Side-chain changes in a minibinder against a DUF3168 domain-containing protein

The starting design is an 81-residue helical minibinder modelled against a DUF3168 domain-containing protein from Eubacteriales. All structures and binding outcomes described here are computed predictions, not measurements.

Target sequence: MLSVWNKVNKRMMQKLKTDPDAPYPKLYLTSTDLSGAPTQLPCLYIKSLGEPTTGRDFQNTQCYITSTIELHAYSAASPNGSQTEARKIMDAAGDVMLGMGYELIAGPYPDNREYFRIIARFRRIVGDGDEL

Starting binder sequence: SDRAAYEEFAARIDSLSQAEFQELLRLYNEFMPEVSRREARRGPPPSSAEGRRRQRRQRQREANREFRERYRRYRERRRRQ

The binder's first helix and the loop after it lie along a target helix, meeting Asn6, Lys10, Gln14 and Thr18 and reaching the loop beyond. Its second helix places Phe21, Leu24, Leu25 and Tyr28 around target Met13, then continues past a target strand to Lys26. The third helix touches target Pro25. Each variant is compared with the parent sequence, meaning the best design at that point.

1. With Leu25Met and Glu39Ala, the modelled interaction gets much weaker, and no reliable complex emerges. In the parent, Leu25 rests against target Met13 and Leu29, while Glu39 forms a salt bridge with target Lys26. Methionine is hydrophobic but more flexible than leucine, and alanine cannot pair with a charge. Either change could be responsible.

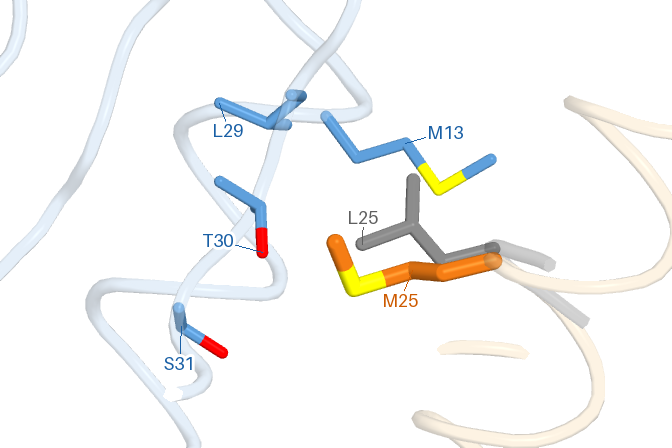
Leu25Met near target Met13, Leu29, Thr30 and Ser31, with the old side chain gray, the new one orange and target residues blue. Only one of the repeated predictions is pictured each time, with dashes for its possible hydrogen bonds; the description keeps to bonds found in a majority of the models.

2. Tyr6Ser, Phe21Leu and Leu25Phe together weaken the modelled interaction. In the first helix, Ser6 still touches target Pro20 but lacks the tyrosine's hydrogen bond and packing with Asp19. In the second, Leu21 keeps target Asn9 and Lys10 but no longer reaches Met13, while Phe25 retains the leucine's partners and adds Asn9. Relocating the aromatic ring apparently fails to offset the losses, although the three effects cannot be separated.

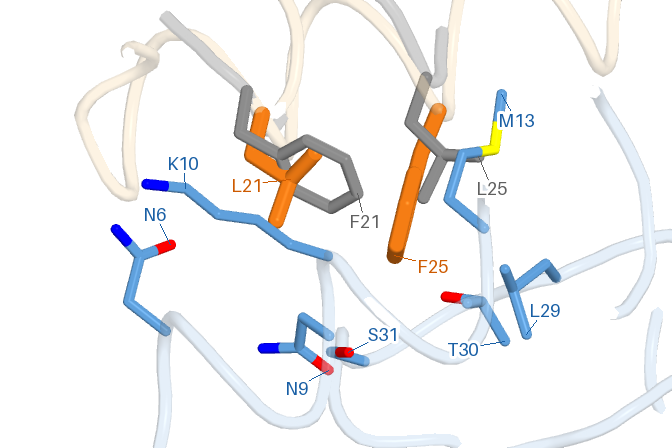
Phe21Leu and Leu25Phe beside target Asn9, Lys10, Met13 and Leu29.

3. The modelled interaction is far weaker with Ile13Leu, Asp14Glu and Leu16Asp, leaving no dependable binding geometry. The original residues, at the end of the first helix and in the loop, all hydrogen-bond to target Lys10 through backbone contacts. Ile13 also packs against target Lys10 and Gln14, and Asp14 bonds to Gln14. Altered side-chain shapes, or a charge replacing the loop's leucine, may disturb this turn.

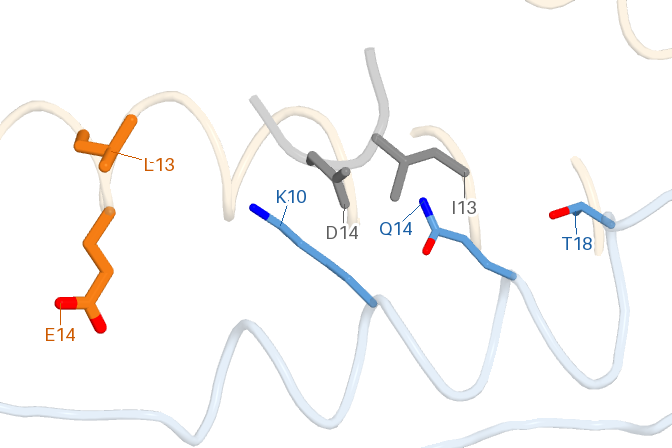
Ile13Leu and Asp14Glu laid onto the parent's pose, near target Lys10, Gln14 and Thr18.

4. Combining Gln18Pro, Leu24Ala and Tyr28His also makes the modelled interaction much weaker, and the binder cannot be placed with confidence. All three positions are in the second helix. The parent's Gln18 touches target Asn6, Leu24 touches Met13, and Tyr28 spans Met13, Lys17 and Thr18. Alanine and histidine offer less nonpolar surface, which plausibly uncovers the methionine, while proline constrains the start of the helix.

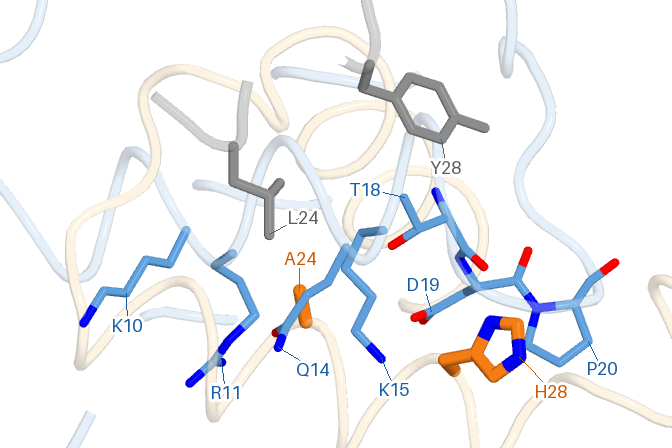
Tyr28His and Leu24Ala laid onto the parent's pose, with target Gln14, Thr18 and Asp19 among the residues drawn.

5. Ser36Asp alone gives a weaker modelled interaction. This second-helix serine hydrogen-bonds to target Lys26, whereas the aspartate packs against that lysine and forms a salt bridge. The contacts look favorable and do not explain the decline. Possibly a second acid adds little where binder Glu39 already pairs with the lysine, and costs more to remove from water.

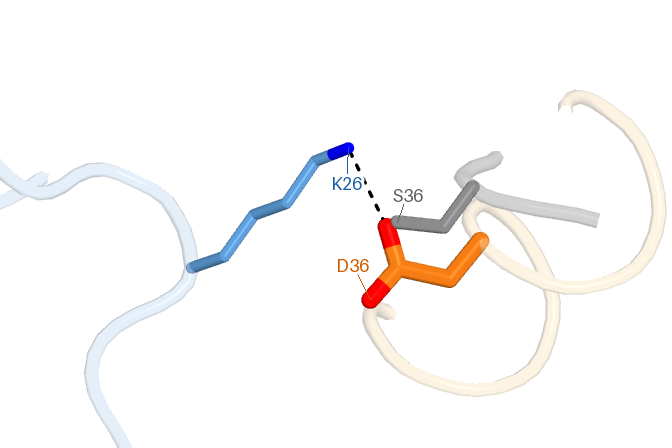
Ser36Asp next to target Lys26.

6. Under Leu24Arg, the modelled interaction weakens sharply and no credible complex is obtained. Leucine supplies a compact hydrophobic surface against target Met13. Arginine is longer and ends in a charge that prefers water, so it probably suits this nonpolar spot poorly.

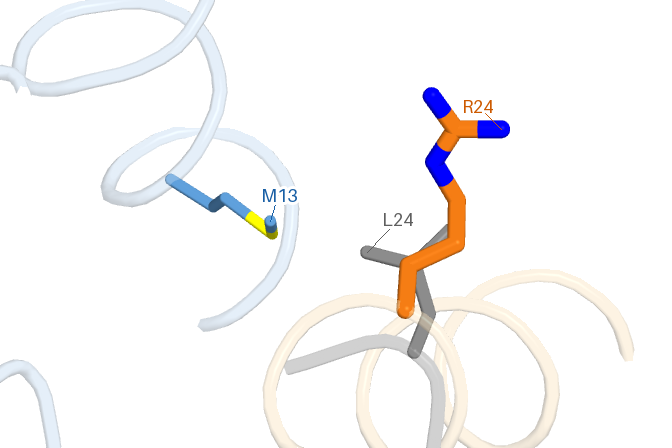
Leu24Arg laid onto the parent's pose, beside target Met13.

7. Ser17Thr, Leu24Ala and Tyr28Trp yield a much weaker modelled interaction. Loop residue 17 only grazes target Asn6 in either form, and Trp28 keeps the tyrosine's packing partners. Ala24, however, has no persistent target contact, and the first helix loses its hold on target Gln14 at positions 10, 13 and 14. The shortened residue 24 is a likely contributor, though the bulkier tryptophan might also displace its neighbors.

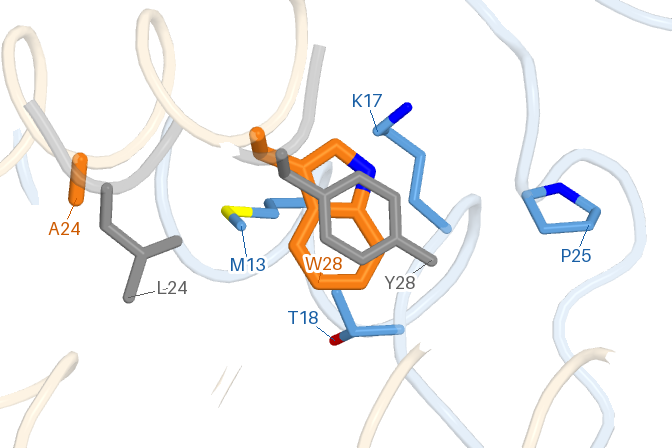
Tyr28Trp and Leu24Ala with target Met13, Lys17, Thr18 and Pro25.

8. Ala10Asp strengthens the modelled interaction, and this variant becomes the parent sequence. The first-helix position keeps its backbone hydrogen bond to target Gln14 and adds a further bond to that residue, as a carboxylate can with an amide. Binder Met32 also gains contact with target Pro25. These additions may outweigh the new acid's closeness to the like charge of target Asp19.

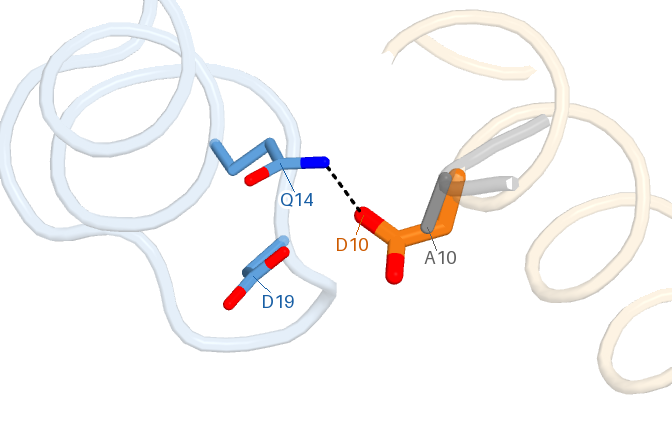
Ala10Asp near target Gln14 and Asp19.

9. With Arg12Lys, Asn29Gln and Pro33Glu, the modelled interaction becomes far weaker. The binder shifts on the target. In the second helix, Asn29 had packed against target Tyr28 and bonded to the backbone of Leu29, but Gln29 bonds to Lys17 instead. Neither Lys12 nor Glu33 makes a lasting target contact, and the first helix loses packing against target Thr18 and Pro20. The contacts do not reveal which change causes the shift.

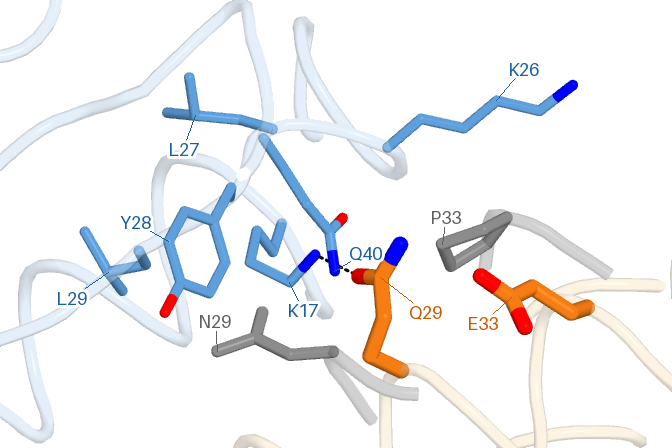
Asn29Gln and Pro33Glu with target Lys17, Tyr28, Leu29 and Gln40.

10. Leu24Ala by itself makes the modelled interaction much weaker. The methyl group scarcely reaches target Met13, which the leucine had packed against. This change is therefore damaging without help from its companions in variants 4 and 7. Taken with the arginine result, it suggests that position 24 needs both bulk and nonpolar character.

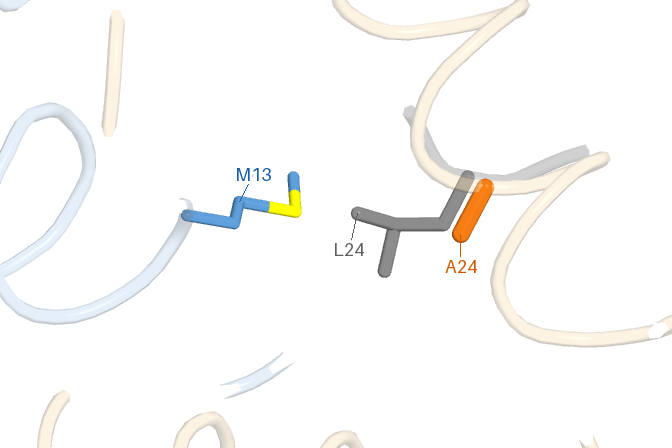
Leu24Ala facing target Met13.

11. A large drop in the modelled interaction follows Phe21Leu, Leu25Ile and Asn29Leu, with no trustworthy placement of the binder. The parent's Phe21 and Leu25 both cover target Met13, and Asn29 bonds to the backbone of target Leu29. A leucine side chain cannot make that bond, and isoleucine branches closer to the backbone and is less favorable in a helix. Hydrophobicity alone seems insufficient along this face.

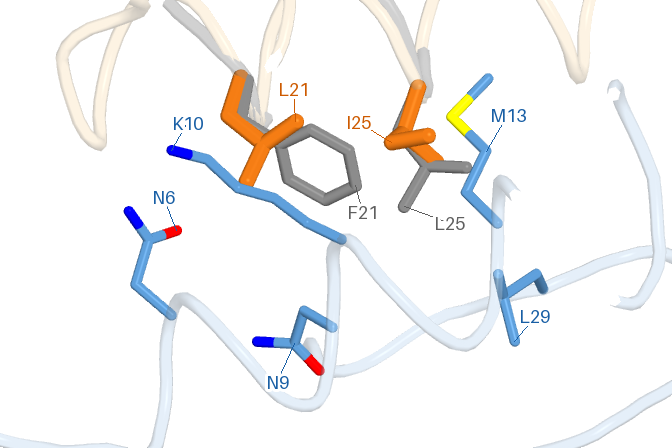
Phe21Leu and Leu25Ile laid onto the parent's pose, near target Asn9, Lys10, Met13 and Leu29.

12. The modelled interaction gets stronger with Pro33Glu and Asn64Gln, and both are carried forward. In the third helix, Asn64 only brushes target Lys17, Thr18 and Asp19, whereas glutamine, one methylene longer, hydrogen-bonds to their backbone where the target helix ends. Residue 33 remains at the fringe of target Gln40, although removing proline may steady the second helix. The new bonds are an attractive explanation, but the two changes are not separated here.

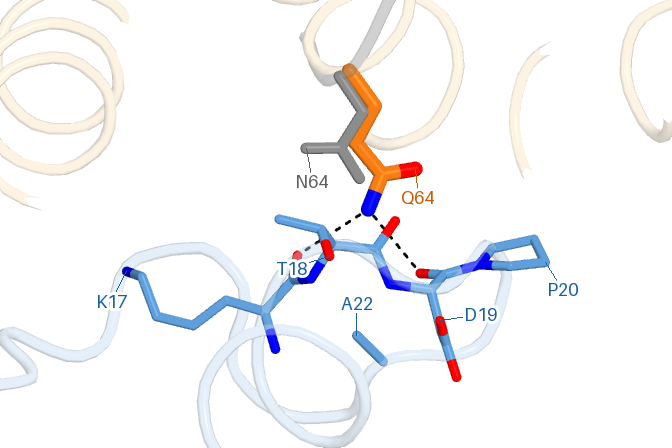
Asn64Gln beside target Lys17, Thr18, Asp19, Pro20 and Ala22.

13. Asp10Ala, a reversion, leaves the modelled interaction essentially unchanged, and the parent keeps Asp10. Alanine preserves the backbone hydrogen bond to target Gln14, giving up side-chain packing there but also relieving the like-charge approach to target Asp19. These effects may cancel. The advantage seen in variant 8 thus appears to depend on the surrounding sequence.

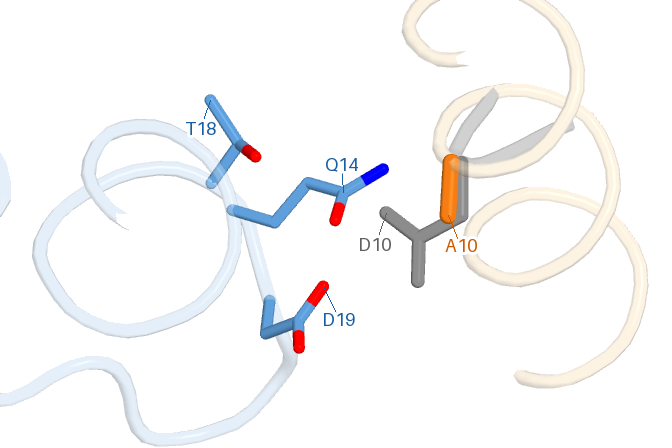
Asp10Ala with target Gln14, Thr18 and Asp19.

14. Tyr6Lys, Phe21Ile and Tyr28Phe greatly weaken the modelled interaction, and no convincing complex forms. The first two changes remove rings that lie against target Asp19 and Pro20, and against Asn9, Lys10 and Met13, respectively. The third keeps its ring but drops the hydroxyl, the likely source of the parent's hydrogen bond to the backbone of target Lys17. Any of these losses could matter.

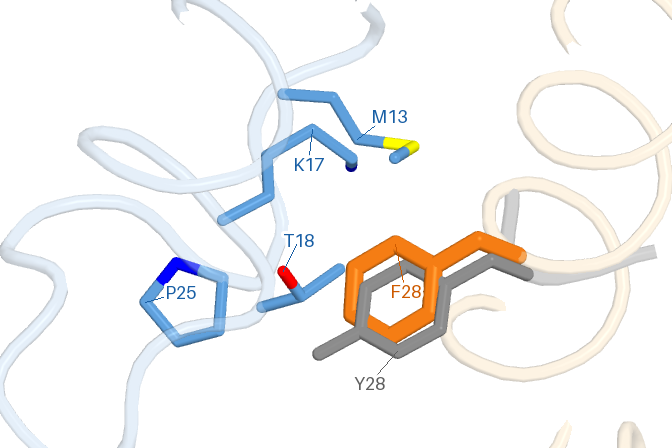
Tyr28Phe near target Met13, Lys17, Thr18 and Pro25.

15. Little happens to the modelled interaction with Gln18Asn and Glu33Lys, so neither is adopted. The shorter amide at position 18 still rests against target Asn6, and residue 33 merely skims target Gln40 with either charge. Tolerance of this charge reversal suggests that the gain in variant 12 does not rely on an acid at position 33.

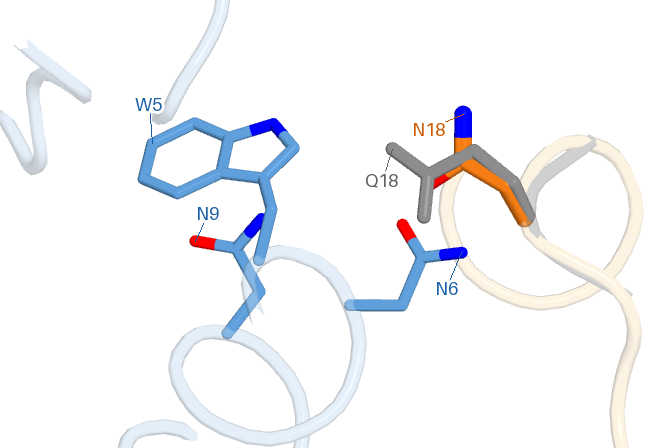
Gln18Asn near target Trp5, Asn6 and Asn9.

16. Asp14His, Leu16Lys and Gln64Lys leave the modelled interaction far weaker, without a well-defined binding arrangement. In the parent, Asp14 bonds to target Gln14, both it and Leu16 make backbone hydrogen bonds with target Lys10, and Gln64 engages the end of the target helix. The variant removes an acid and adds a positive charge near that lysine, while also replacing the amide at 64. Repulsion and lost hydrogen bonds are both plausible causes.

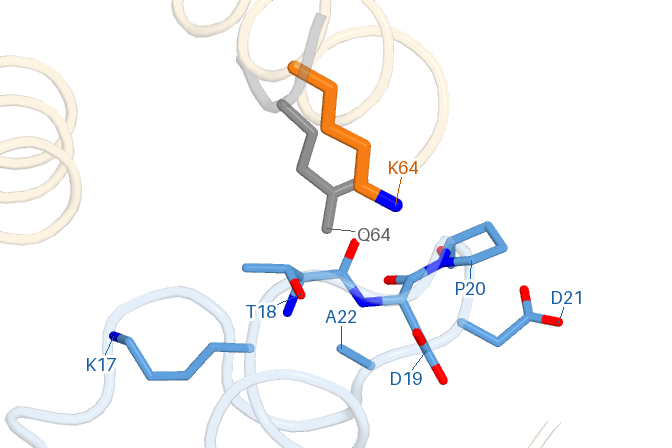
Gln64Lys laid onto the parent's pose, beside the target segment from Lys17 to Ala22.

17. Gln18Asp, Asn29Gln and Arg41Ala produce a stronger modelled interaction, and all three enter the parent sequence. Asp18 adds a hydrogen bond to its packing against target Asn6, and an acid generally suits the start of a helix. Gln29 keeps the bond to the backbone of target Leu29 and packs against Lys17, Tyr28 and Leu29, though the asparagine's bond to Lys17 disappears, as does that from binder Gln22 to target Ser31. Residue 41 stays clear of the target. No single change can be credited, and the contrast with variant 9 suggests that context governs how Gln29 sits.

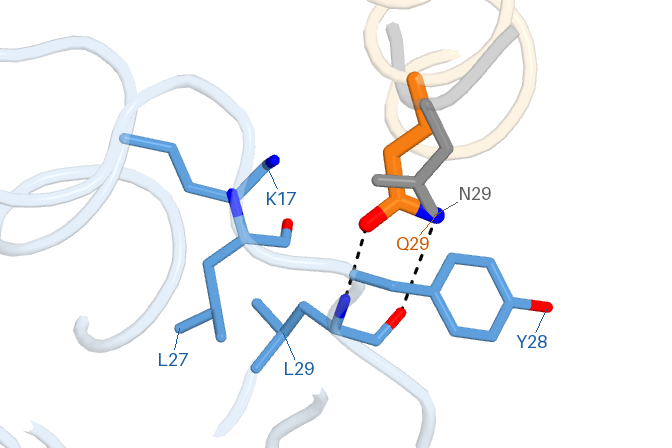
Asn29Gln with target Lys17, Leu27, Tyr28 and Leu29.

18. After Arg57Asn, the modelled interaction is about as strong as before, and the parent is retained. Neither side chain at this third-helix position holds a steady contact with the target, which probably explains why losing the charge matters so little.

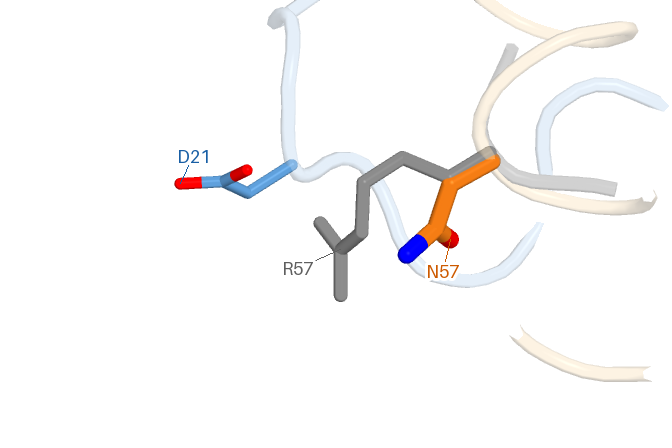
Arg57Asn and target Asp21.

The best design overall is variant 17, which carries Ala10Asp, Gln18Asp, Asn29Gln, Pro33Glu, Arg41Ala and Asn64Gln. Its interface is confidently predicted, and its modelled interaction is far stronger than that of the starting design.

Final binder sequence: SDRAAYEEFDARIDSLSDAEFQELLRLYQEFMEEVSRREAARGPPPSSAEGRRRQRRQRQREAQREFRERYRRYRERRRRQ

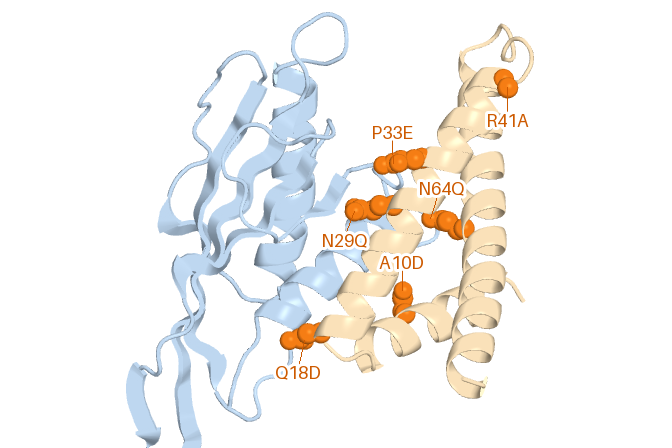
The final complex, with the target pale blue, the binder pale orange and side chains that differ from the start shown as orange spheres.

For this target, the predictions favor a close hydrophobic cover over Met13, supplied by binder Phe21, Leu24, Leu25 and Tyr28. The evidence is clearest at position 24, where either a small or a charged replacement is enough to weaken the modelled interaction greatly. The other three are changed only in combinations, all of which fare worse. The same holds for binder Tyr6 against the target loop, Ile13, Asp14 and Leu16 around target Lys10 and Gln14, and Glu39 at target Lys26, so keeping them is the cautious choice.

Around this core, the predictions favor polar side chains that reach hydrogen-bonding partners: binder Gln64 for the backbone at the end of the target helix, Gln29 for the backbone of target Leu29, and Asp18 for target Asn6. Each is supported as part of a combination. Binder positions 10, 33 and 57 appear more permissive. The models argue against shrinking or charging the patch over target Met13, and against adding an acid at binder position 36 merely because a target lysine lies within reach.